# Mutating a nanobody against a YcfA family protein

The starting design was a 123-residue nanobody with no reliably predicted way of sitting on its target, a YcfA family protein. All structures and outcomes here were computed rather than measured, so real binding may differ.

Target sequence: MGKYEKLLFQILRGSSDANISFSDLVKLLSHFGFEMRVKGSHHIFRKDGVEERPNLQKEGSKAKPYQVKQVRNLILKYKLGDEE

Starting nanobody: QVQLVESGGGLVQAGGSLRLSCAASESISSIGAMGWFRQAPGPEREFVATIYTVGDLTYYRNSVKGRFTISRDNAKNTVYLQMNNMKPEDTAVYYCAAGGLFAPRRVEKYDYWGQGTQVTVSS

Structure prediction before any mutation:
């Protein structure tokens, strides 16, 4: 299982939300095709077909559990990875 | 190494139903994704359905959506494909596959494969 597959698995399980790297979370969103803009510490994401525009503020090396939950909910709501 | 064993294939009349099973040699909760591909005469295996072994994610080929249902039983290490309202074009060898967590529709992302089970739909 590759690095981002392991990360996705961790996020979907929901048991390790406090131990997710912020940079890895950002790269996962990029891997799902989100466009990112950085404004200060804010990382703002957009993807065609996704209503939400997540705004993840970096506050250290680890993502906050609520940011991980936000990303998990987007994956589930839109079935991210369902692209041919 | 994960070993996958399919069962439940056979002959069915158009409009009928079959249920395929895929038993895994390891806990499916550690595998990521499991799914079904099919191969009619021709070179390529065609995506049918995939279920993630954690979370509530399922993916279907458009032509089977509403007719086929993929499900899992983690306690039995088994994934099921319930095929209803079957059509002659569903005739194929059906393969169980494991992997594909990021790209559930892409055949090349699946690392482990069963030997296949023949499904034939007579008109």
């Amino acid at each position: 299982m590759g690095k981002y597959e392991k990360l996705l698995f961790q996020i979907l399980r929901g048991s390790s939300d406090a131990n997710i790297s912020f940079s890895d979370l950002v790269k996962l969103l990029s891997h799902f095709g989100f466009e990112m803009r950085v404004k200060g510490s804010h990382h703002i994401f957009r993807k065609d077909g996704v209503e939400e525009r997540p705004n993840l503020q970096k506050e250290g090396s680890k993502a906050k559990p609520y940011q991980v939950k936000q990303v998990r909910n987007l994956i589930l709501k839109y079935k991210l990875g369902d692209e041919e | 190494q994960v070993q996958l064993v399919e069962s439940g294939g056979g002959l069915v009349q158009a409009g009928g139903s079959l249920r395929l099973s895929c038993a895994a040699s390891e806990s499916i909760s550690s595998i990521g994704a499991m799914g079904w591909f099919r191969q009619a005469p021709g070179p390529e295996r065609e995506f049918v359905a995939t279920i993630y072994t954690v979370g509530d994610l399922t993916y279907y080929r458009n032509s089977v959506k509403g007719r086929f249902t993929i499900s899992r039983d983690n306690a039995k290490n088994t994934v099921y494909l319930q095929m209803n309202n079957m059509k002659p074009e569903d005739t194929a060898v059906y393969y169980c596959a494991a992997g594909g967590l990021f790209a559930p529709r892409r055949v090349e992302k699946y690392d482990y494969w069963g030997q296949g089970t023949q499904v034939t739909v007579s008109s």

Numbering runs sequentially along each chain, without an antibody scheme. Each round mutated the baseline, meaning the best nanobody up to that point.

## The CDR3 and CDR2 loops

Round 1 made Arg105Ile in CDR3, and the design ranked lower. Neither version could be placed on the target with confidence, so contacts could not explain the cost of exchanging a positive charge for a hydrophobic group.

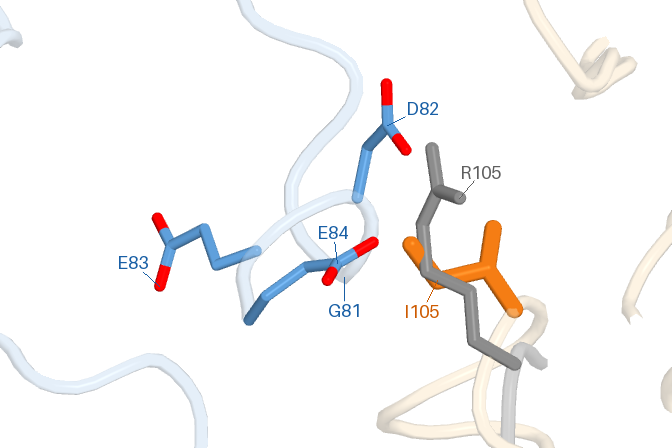
Arg105Ile beside target Gly81, Asp82, Glu83 and Glu84, with the old side chain gray, the new one orange and target residues blue. Dashes in these pictures mark polar contacts in a single prediction; the text goes by what most predictions agree on, which may be fewer bonds.

Round 2 tried Leu57Tyr in CDR2, which also ranked lower. Placement remained uncertain with the larger aromatic side chain, and the starting design stayed the baseline.

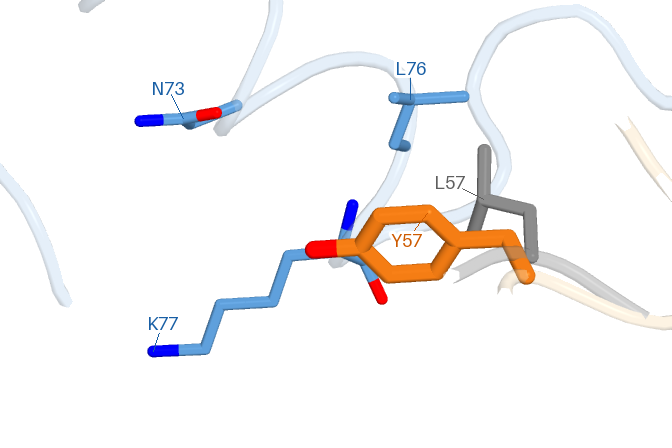
Leu57Tyr near target Asn73, Leu76 and Lys77, with the old binder overlaid on the new pose.

In round 3, Phe102Leu in CDR3 greatly improved the modelled interface and became the baseline. The nanobody now had a defined position, with Leu102 against target Tyr4, Glu5, Leu8 and His31. Leucine is hydrophobic like phenylalanine but smaller and more flexible, so it may have fitted between these helical residues more easily than a rigid ring.

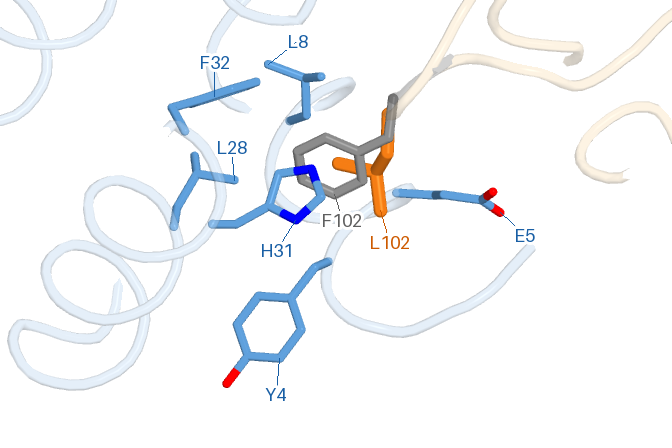
Phe102Leu among target Tyr4, Glu5, Leu8, Leu28, His31 and Phe32.

Round 4, Asp56Val in CDR2, ranked higher and was carried forward. Neither side chain made a persistent contact with the target, so any benefit was presumably indirect, perhaps through loop shape or the removal of a negative charge.

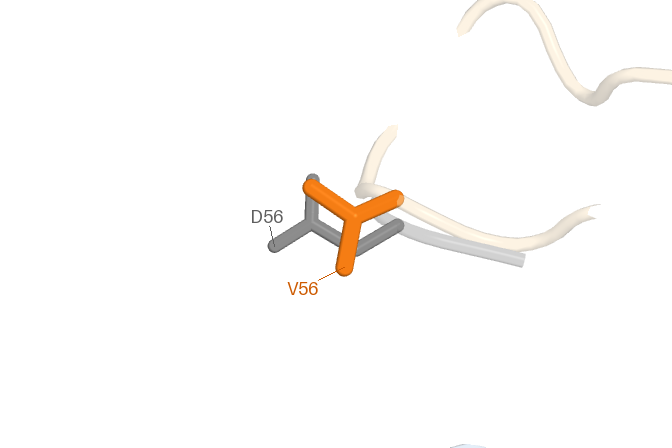
Asp56Val, with no target residue near enough to be drawn.

## CDR1 and CDR3 near the target's N-terminus

Round 5 introduced Ile31Asp in CDR1, and the modelled interface deteriorated sharply. Ile31 had only grazed target Met1, yet the mutant lost its defined placement. So light a contact hardly explained the drop; the isoleucine may also have supported the nanobody's own loops.

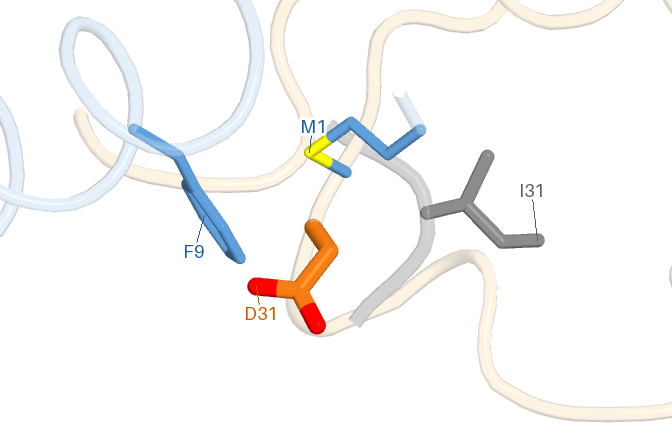
Ile31Asp near target Met1 and Phe9, with the variant overlaid on the earlier pose.

Leu101Val in CDR3, tested in round 6, was predicted to weaken binding. Leu101 had rested against target Glu5, Leu8 and Phe9, whereas the shorter valine no longer reached Leu8. Elsewhere, binder Tyr52 picked up target Phe9 and binder Val54 lost target Leu12. Leucine's extra length probably helped cover the hydrophobic face of this helix.

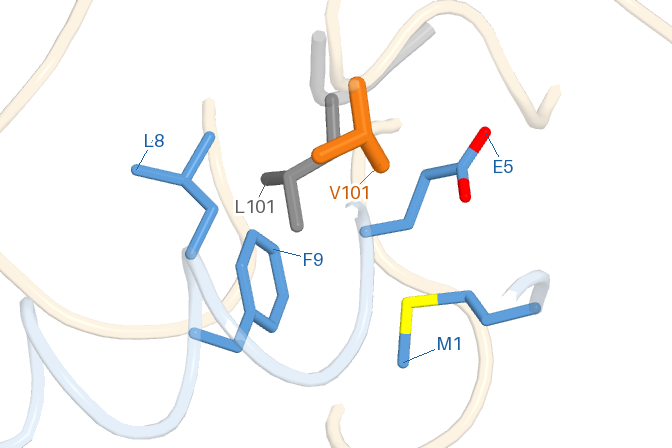
Leu101Val beside target Met1, Glu5, Leu8 and Phe9.

## Loops facing the target's C-terminal region

Round 7 combined Tyr52Gln, Leu57Ser and Tyr59His in CDR2 and ranked far lower. In the baseline, Tyr52 lay against target Leu12 and Leu57 against target Leu76, while Tyr59 contacted target Lys79 and Asp82 and hydrogen-bonded to the Leu80 backbone. The mutant could not be reliably placed. Smaller, more polar side chains plausibly removed too much hydrophobic surface, though no single mutation could be blamed.

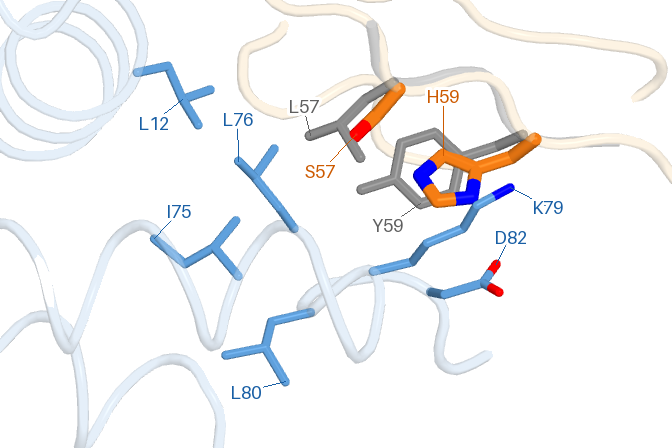
Tyr59His and Leu57Ser near target Leu12, Leu76, Lys79, Leu80 and Asp82, with the variant overlaid on the earlier pose.

Round 8 brought together Ser29Phe in CDR1, Tyr59Phe in CDR2 and Ala103Arg in CDR3. The modelled interaction got stronger, and all three joined the baseline. Ala103 had only brushed target Gly81, but Arg103 formed a salt bridge with target Glu83 and a hydrogen bond to the target backbone at His31. Phe59 stayed against target Lys79 and Asp82 while giving up the hydrogen bond to Leu80. Binder position 29 still only skimmed target Phe9, and binder Leu102 lost contact with target His31. A long, positive side chain reaching the acidic tail was an appealing explanation, but the arginine was never tested alone.

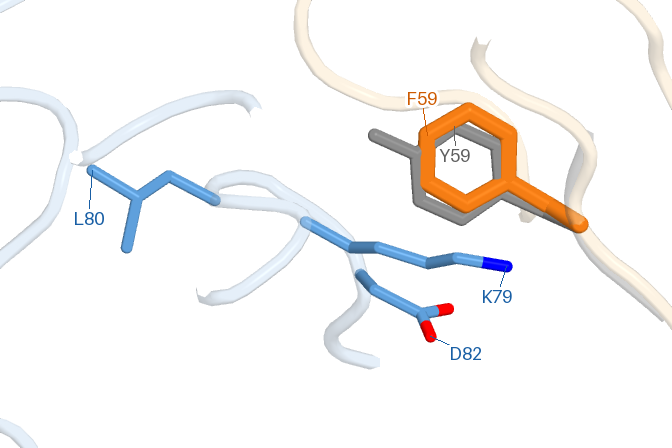
Tyr59Phe beside target Lys79, Leu80 and Asp82.

In round 9, Gly55Gln and Leu57Ile in CDR2 came with Pro104Val in CDR3, and predicted binding weakened greatly. Gln55 lay against target Leu12 and Leu76, where glycine had hardly reached Leu12. Ile57 added target Ile75, and Val104 added a backbone hydrogen bond with target Gly81. Despite these and other gains, binder Thr58 lost its backbone hydrogen bond to target Lys79, binder Leu101 left target Leu8, and the Arg103 salt bridge broke. Replacing a glycine and a proline may have reshaped the loops at the expense of existing interactions.

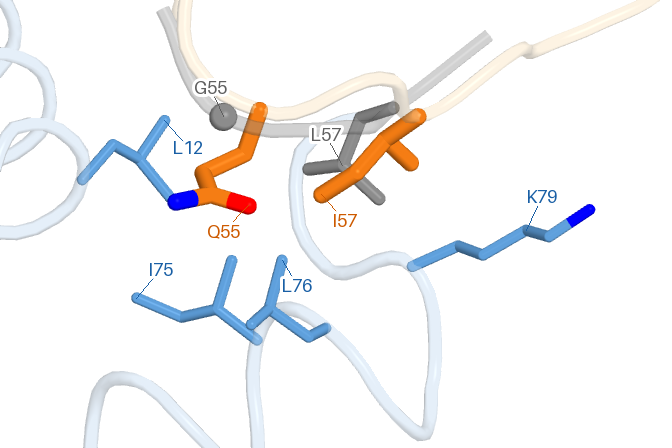
Leu57Ile and Gly55Gln beside target Leu12, Ile75, Leu76 and Lys79.

## CDR3 between the target's helices and tail

Round 10 spread Ile31Val, Thr58Tyr and Leu102Trp across the three CDRs, and the design ranked much lower. Val31 remained peripheral, and Tyr58 kept the backbone hydrogen bond to target Lys79. Leu102 had nestled among target Tyr4, Glu5, Leu8 and Phe32; tryptophan lost Tyr4, reached Leu28 and hydrogen-bonded to His31. New polar contacts appeared elsewhere, but binder Leu101 came off target Glu5 and binder Pro104 off target Gly81. The bulky ring may have displaced CDR3, although its effect was not isolated.

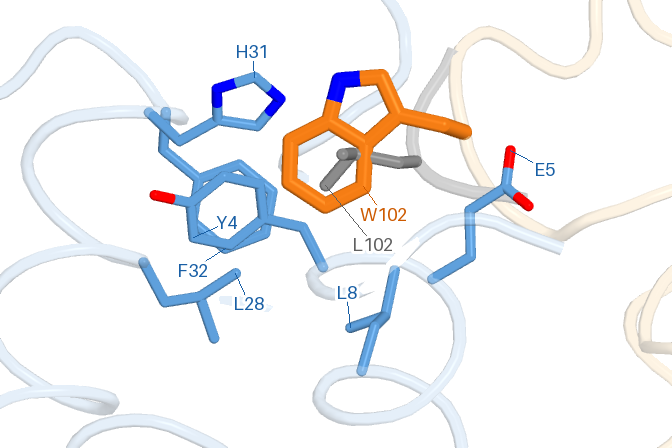
Leu102Trp among target Tyr4, Glu5, Leu8, Leu28, His31 and Phe32.

With Gly100Val in CDR3, round 11 made the modelled interaction much weaker. Glycine had no lasting target contact, while valine met target Met1 and Glu5. Farther along the loop, Arg103 exchanged its salt bridge to target Glu83 for a backbone hydrogen bond with target Gly81, which Pro104 no longer contacted. New links from binder Arg106 to target Glu84 and binder Lys109 to target Glu5 did not compensate. Glycine probably allowed a loop conformation that branched valine could not adopt.

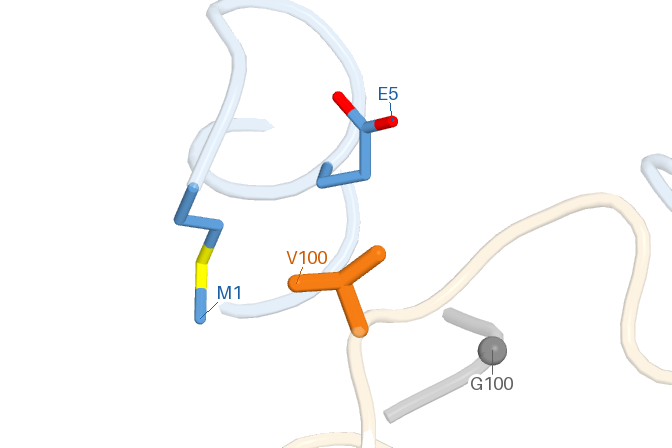
Gly100Val near target Met1 and Glu5, with the old binder overlaid on the new pose.

Round 12 joined Phe59Tyr in CDR2 with Leu101Glu and Arg105Lys in CDR3. The modelled interface deteriorated severely, leaving no dependable placement. Arg105 had stretched along target Asp82, Glu83 and Glu84, forming salt bridges with Asp82 and Glu84, and lysine may not have matched the reach of its broad guanidinium group. Glu101 put a negative charge where leucine had met target Leu8, Phe9 and the acidic Glu5. Either seemed a likelier cause than Tyr59, which earlier baselines had accommodated, but the effects could not be separated.

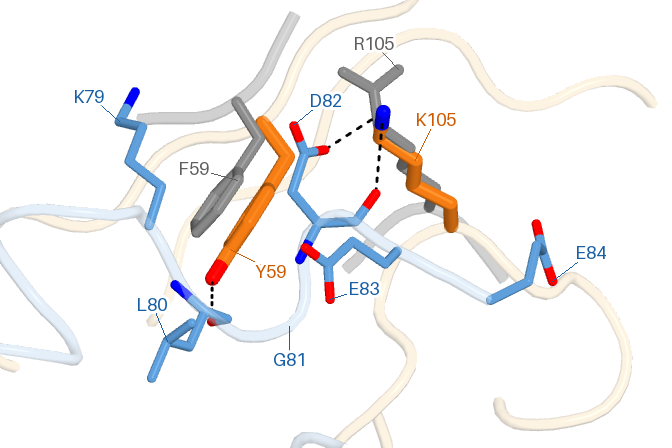
Phe59Tyr and Arg105Lys beside target residues Lys79 through Glu84.

## CDR2 and the rim of the interface

Round 13 tested Leu57Met and Phe59Ile in CDR2 with Arg106Leu in CDR3, a set that ranked far lower. Met57 kept target Leu76 and Lys79 and added Ile75, whereas Ile59 retained target Asp82 but lost Lys79. Leu106 gave up a faint contact with target Glu84, and at target Gly81 a backbone hydrogen bond from binder Arg103 replaced the Pro104 contact. Losing a flat ring against the lysine and a positive charge near the tail could both have contributed.

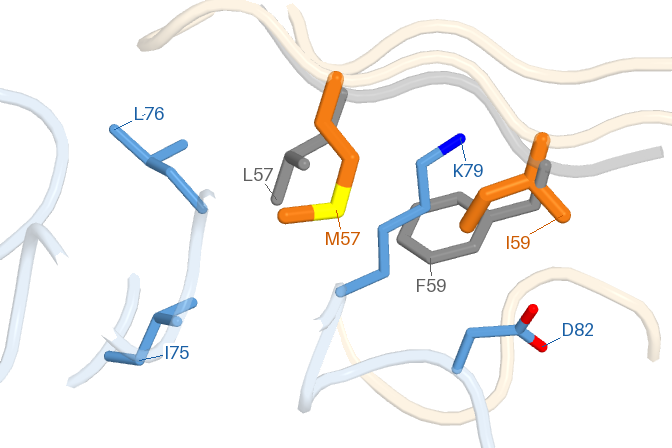
Leu57Met and Phe59Ile beside target Ile75, Leu76, Lys79 and Asp82.

In round 14, Val54Phe in CDR2 weakened the modelled interaction. Valine had sat against target Phe9, Leu12 and Arg13, and phenylalanine lost Arg13 despite its greater size. This stretch of helix seemed to suit a compact hydrophobic group.

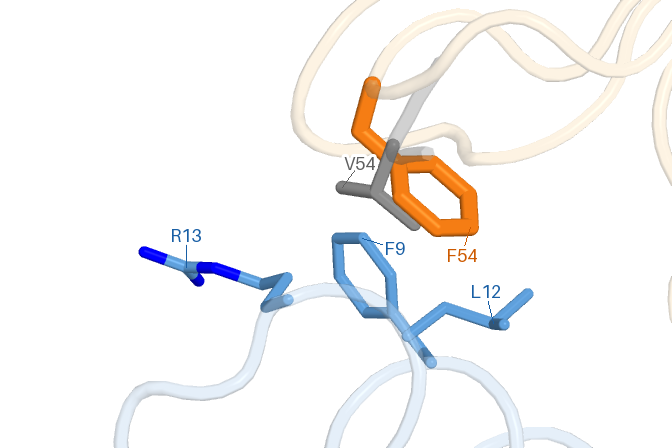
Val54Phe beside target Phe9, Leu12 and Arg13.

Round 15 made Arg106Tyr in CDR3 and ranked lower. Both side chains only skirted the target's tail, arginine at Glu84 and tyrosine at Glu83 and Glu84. However, binder Arg103 lost its salt bridge to target Glu83, suggesting that the charge at 106 helped keep the acidic tail nearby.

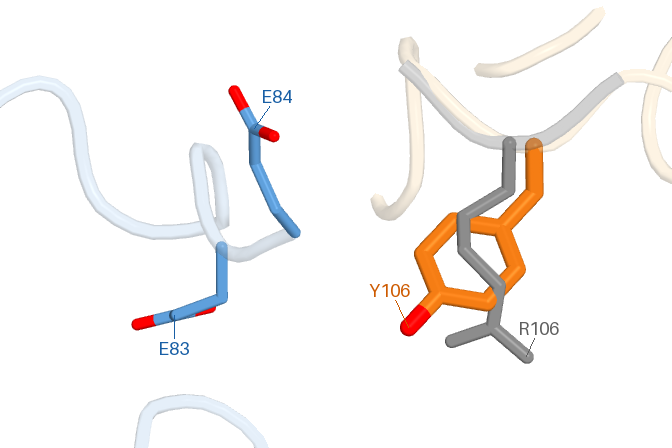
Arg106Tyr beside target Glu83 and Glu84.

## Hydrophobic patches on the target's helices

Round 16 applied Leu102Phe, the reverse of round 3, and was predicted to weaken binding. The ring kept leucine's partners and added target Leu28 and His31. Leucine had now outranked phenylalanine in two backgrounds, so fit here apparently mattered more than touching additional residues.

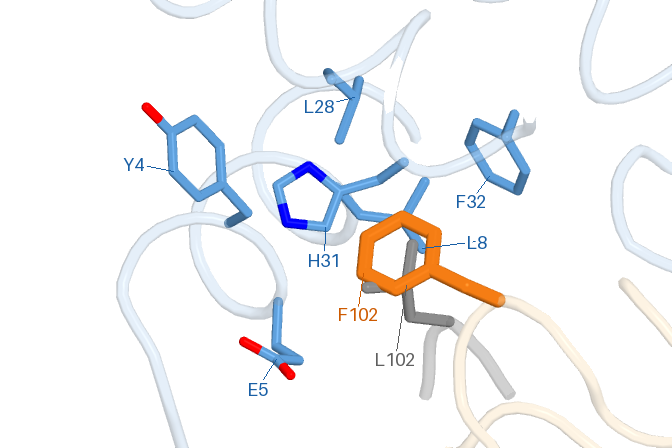
Leu102Phe among target Tyr4, Glu5, Leu8, Leu28, His31 and Phe32.

Round 17 combined Leu102Phe with Gly55Pro and Thr58Pro in CDR2, and the modelled interface deteriorated greatly. Pro55 met target Leu12 and Leu76, Pro58 kept the backbone hydrogen bond to target Lys79, and Phe102 added target His31 and Gly81. Among other shifts, binder Val54 lost target Phe9 and Leu12, and binder Leu101 lost target Glu5. The drop exceeded that of Leu102Phe alone, suggesting that one or both prolines constrained CDR2 unfavorably.

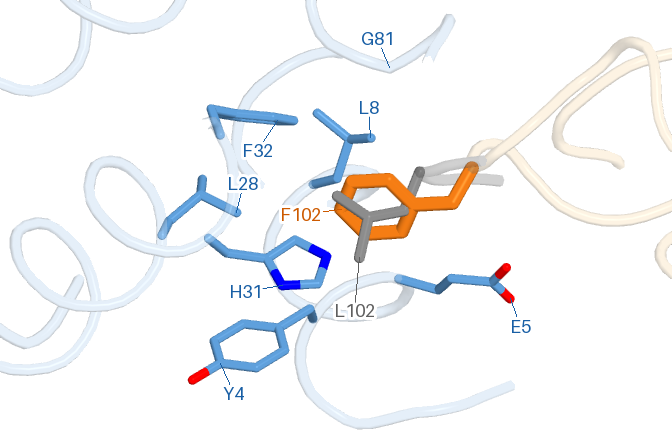
Leu102Phe among target Tyr4, Glu5, Leu8, His31, Phe32 and Gly81.

Round 18 tested Leu57Ser alone in CDR2, and the modelled interaction became far weaker. Leucine had leaned on target Leu76 and Lys79, while serine scarcely reached Leu76. A small polar group probably left this patch uncovered, which may also have accounted for much of the loss in round 7.

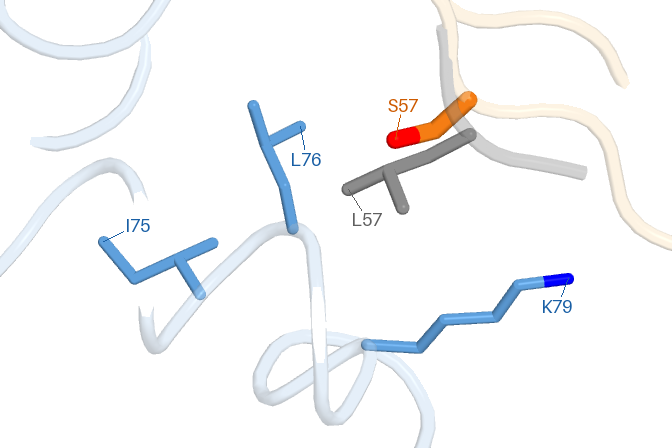
Leu57Ser beside target Ile75, Leu76 and Lys79.

## The interface as a whole

The best design was the baseline from round 8, carrying Ser29Phe, Asp56Val, Tyr59Phe, Phe102Leu and Ala103Arg. It ranked far higher than the start, although its interface was predicted with only moderate confidence.

Final nanobody: QVQLVESGGGLVQAGGSLRLSCAASESIFSIGAMGWFRQAPGPEREFVATIYTVGVLTFYRNSVKGRFTISRDNAKNTVYLQMNNMKPEDTAVYYCAAGGLLRPRRVEKYDYWGQGTQVTVSS

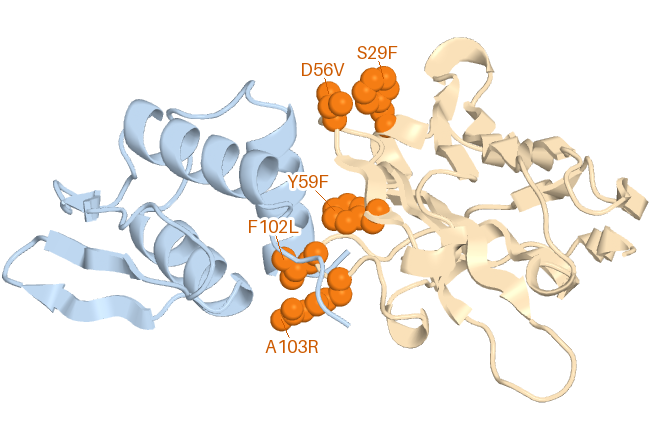
The final complex, with the target pale blue, the binder pale orange and side chains that differ from the start as orange spheres.

The predictions favored hydrophobic side chains of the appropriate size against the target's helices. In CDR3, that meant Leu101 on target Leu8 and Phe9, and Leu102 among target Tyr4, Leu8 and Phe32. In CDR2, it meant compact Val54 alongside Tyr52 at target Leu12, and Leu57 on target Leu76. The binder's Thr58 backbone and Phe59 ring engaged target Lys79.

The acidic tail, target Asp82 to Glu84, appeared to want positive charge. Binder Arg103 and Arg105 supplied salt bridges, with Pro104 resting on target Gly81 and Arg106 close by.

The predictions argued against aromatic rings at binder positions 54, 57 and 102, shorter side chains at 57 and 101, aspartate at 31, and loss of charge at 105 or 106. They also favored keeping binder Gly100, one of several places where a larger residue gained contacts but disturbed those the loop already made.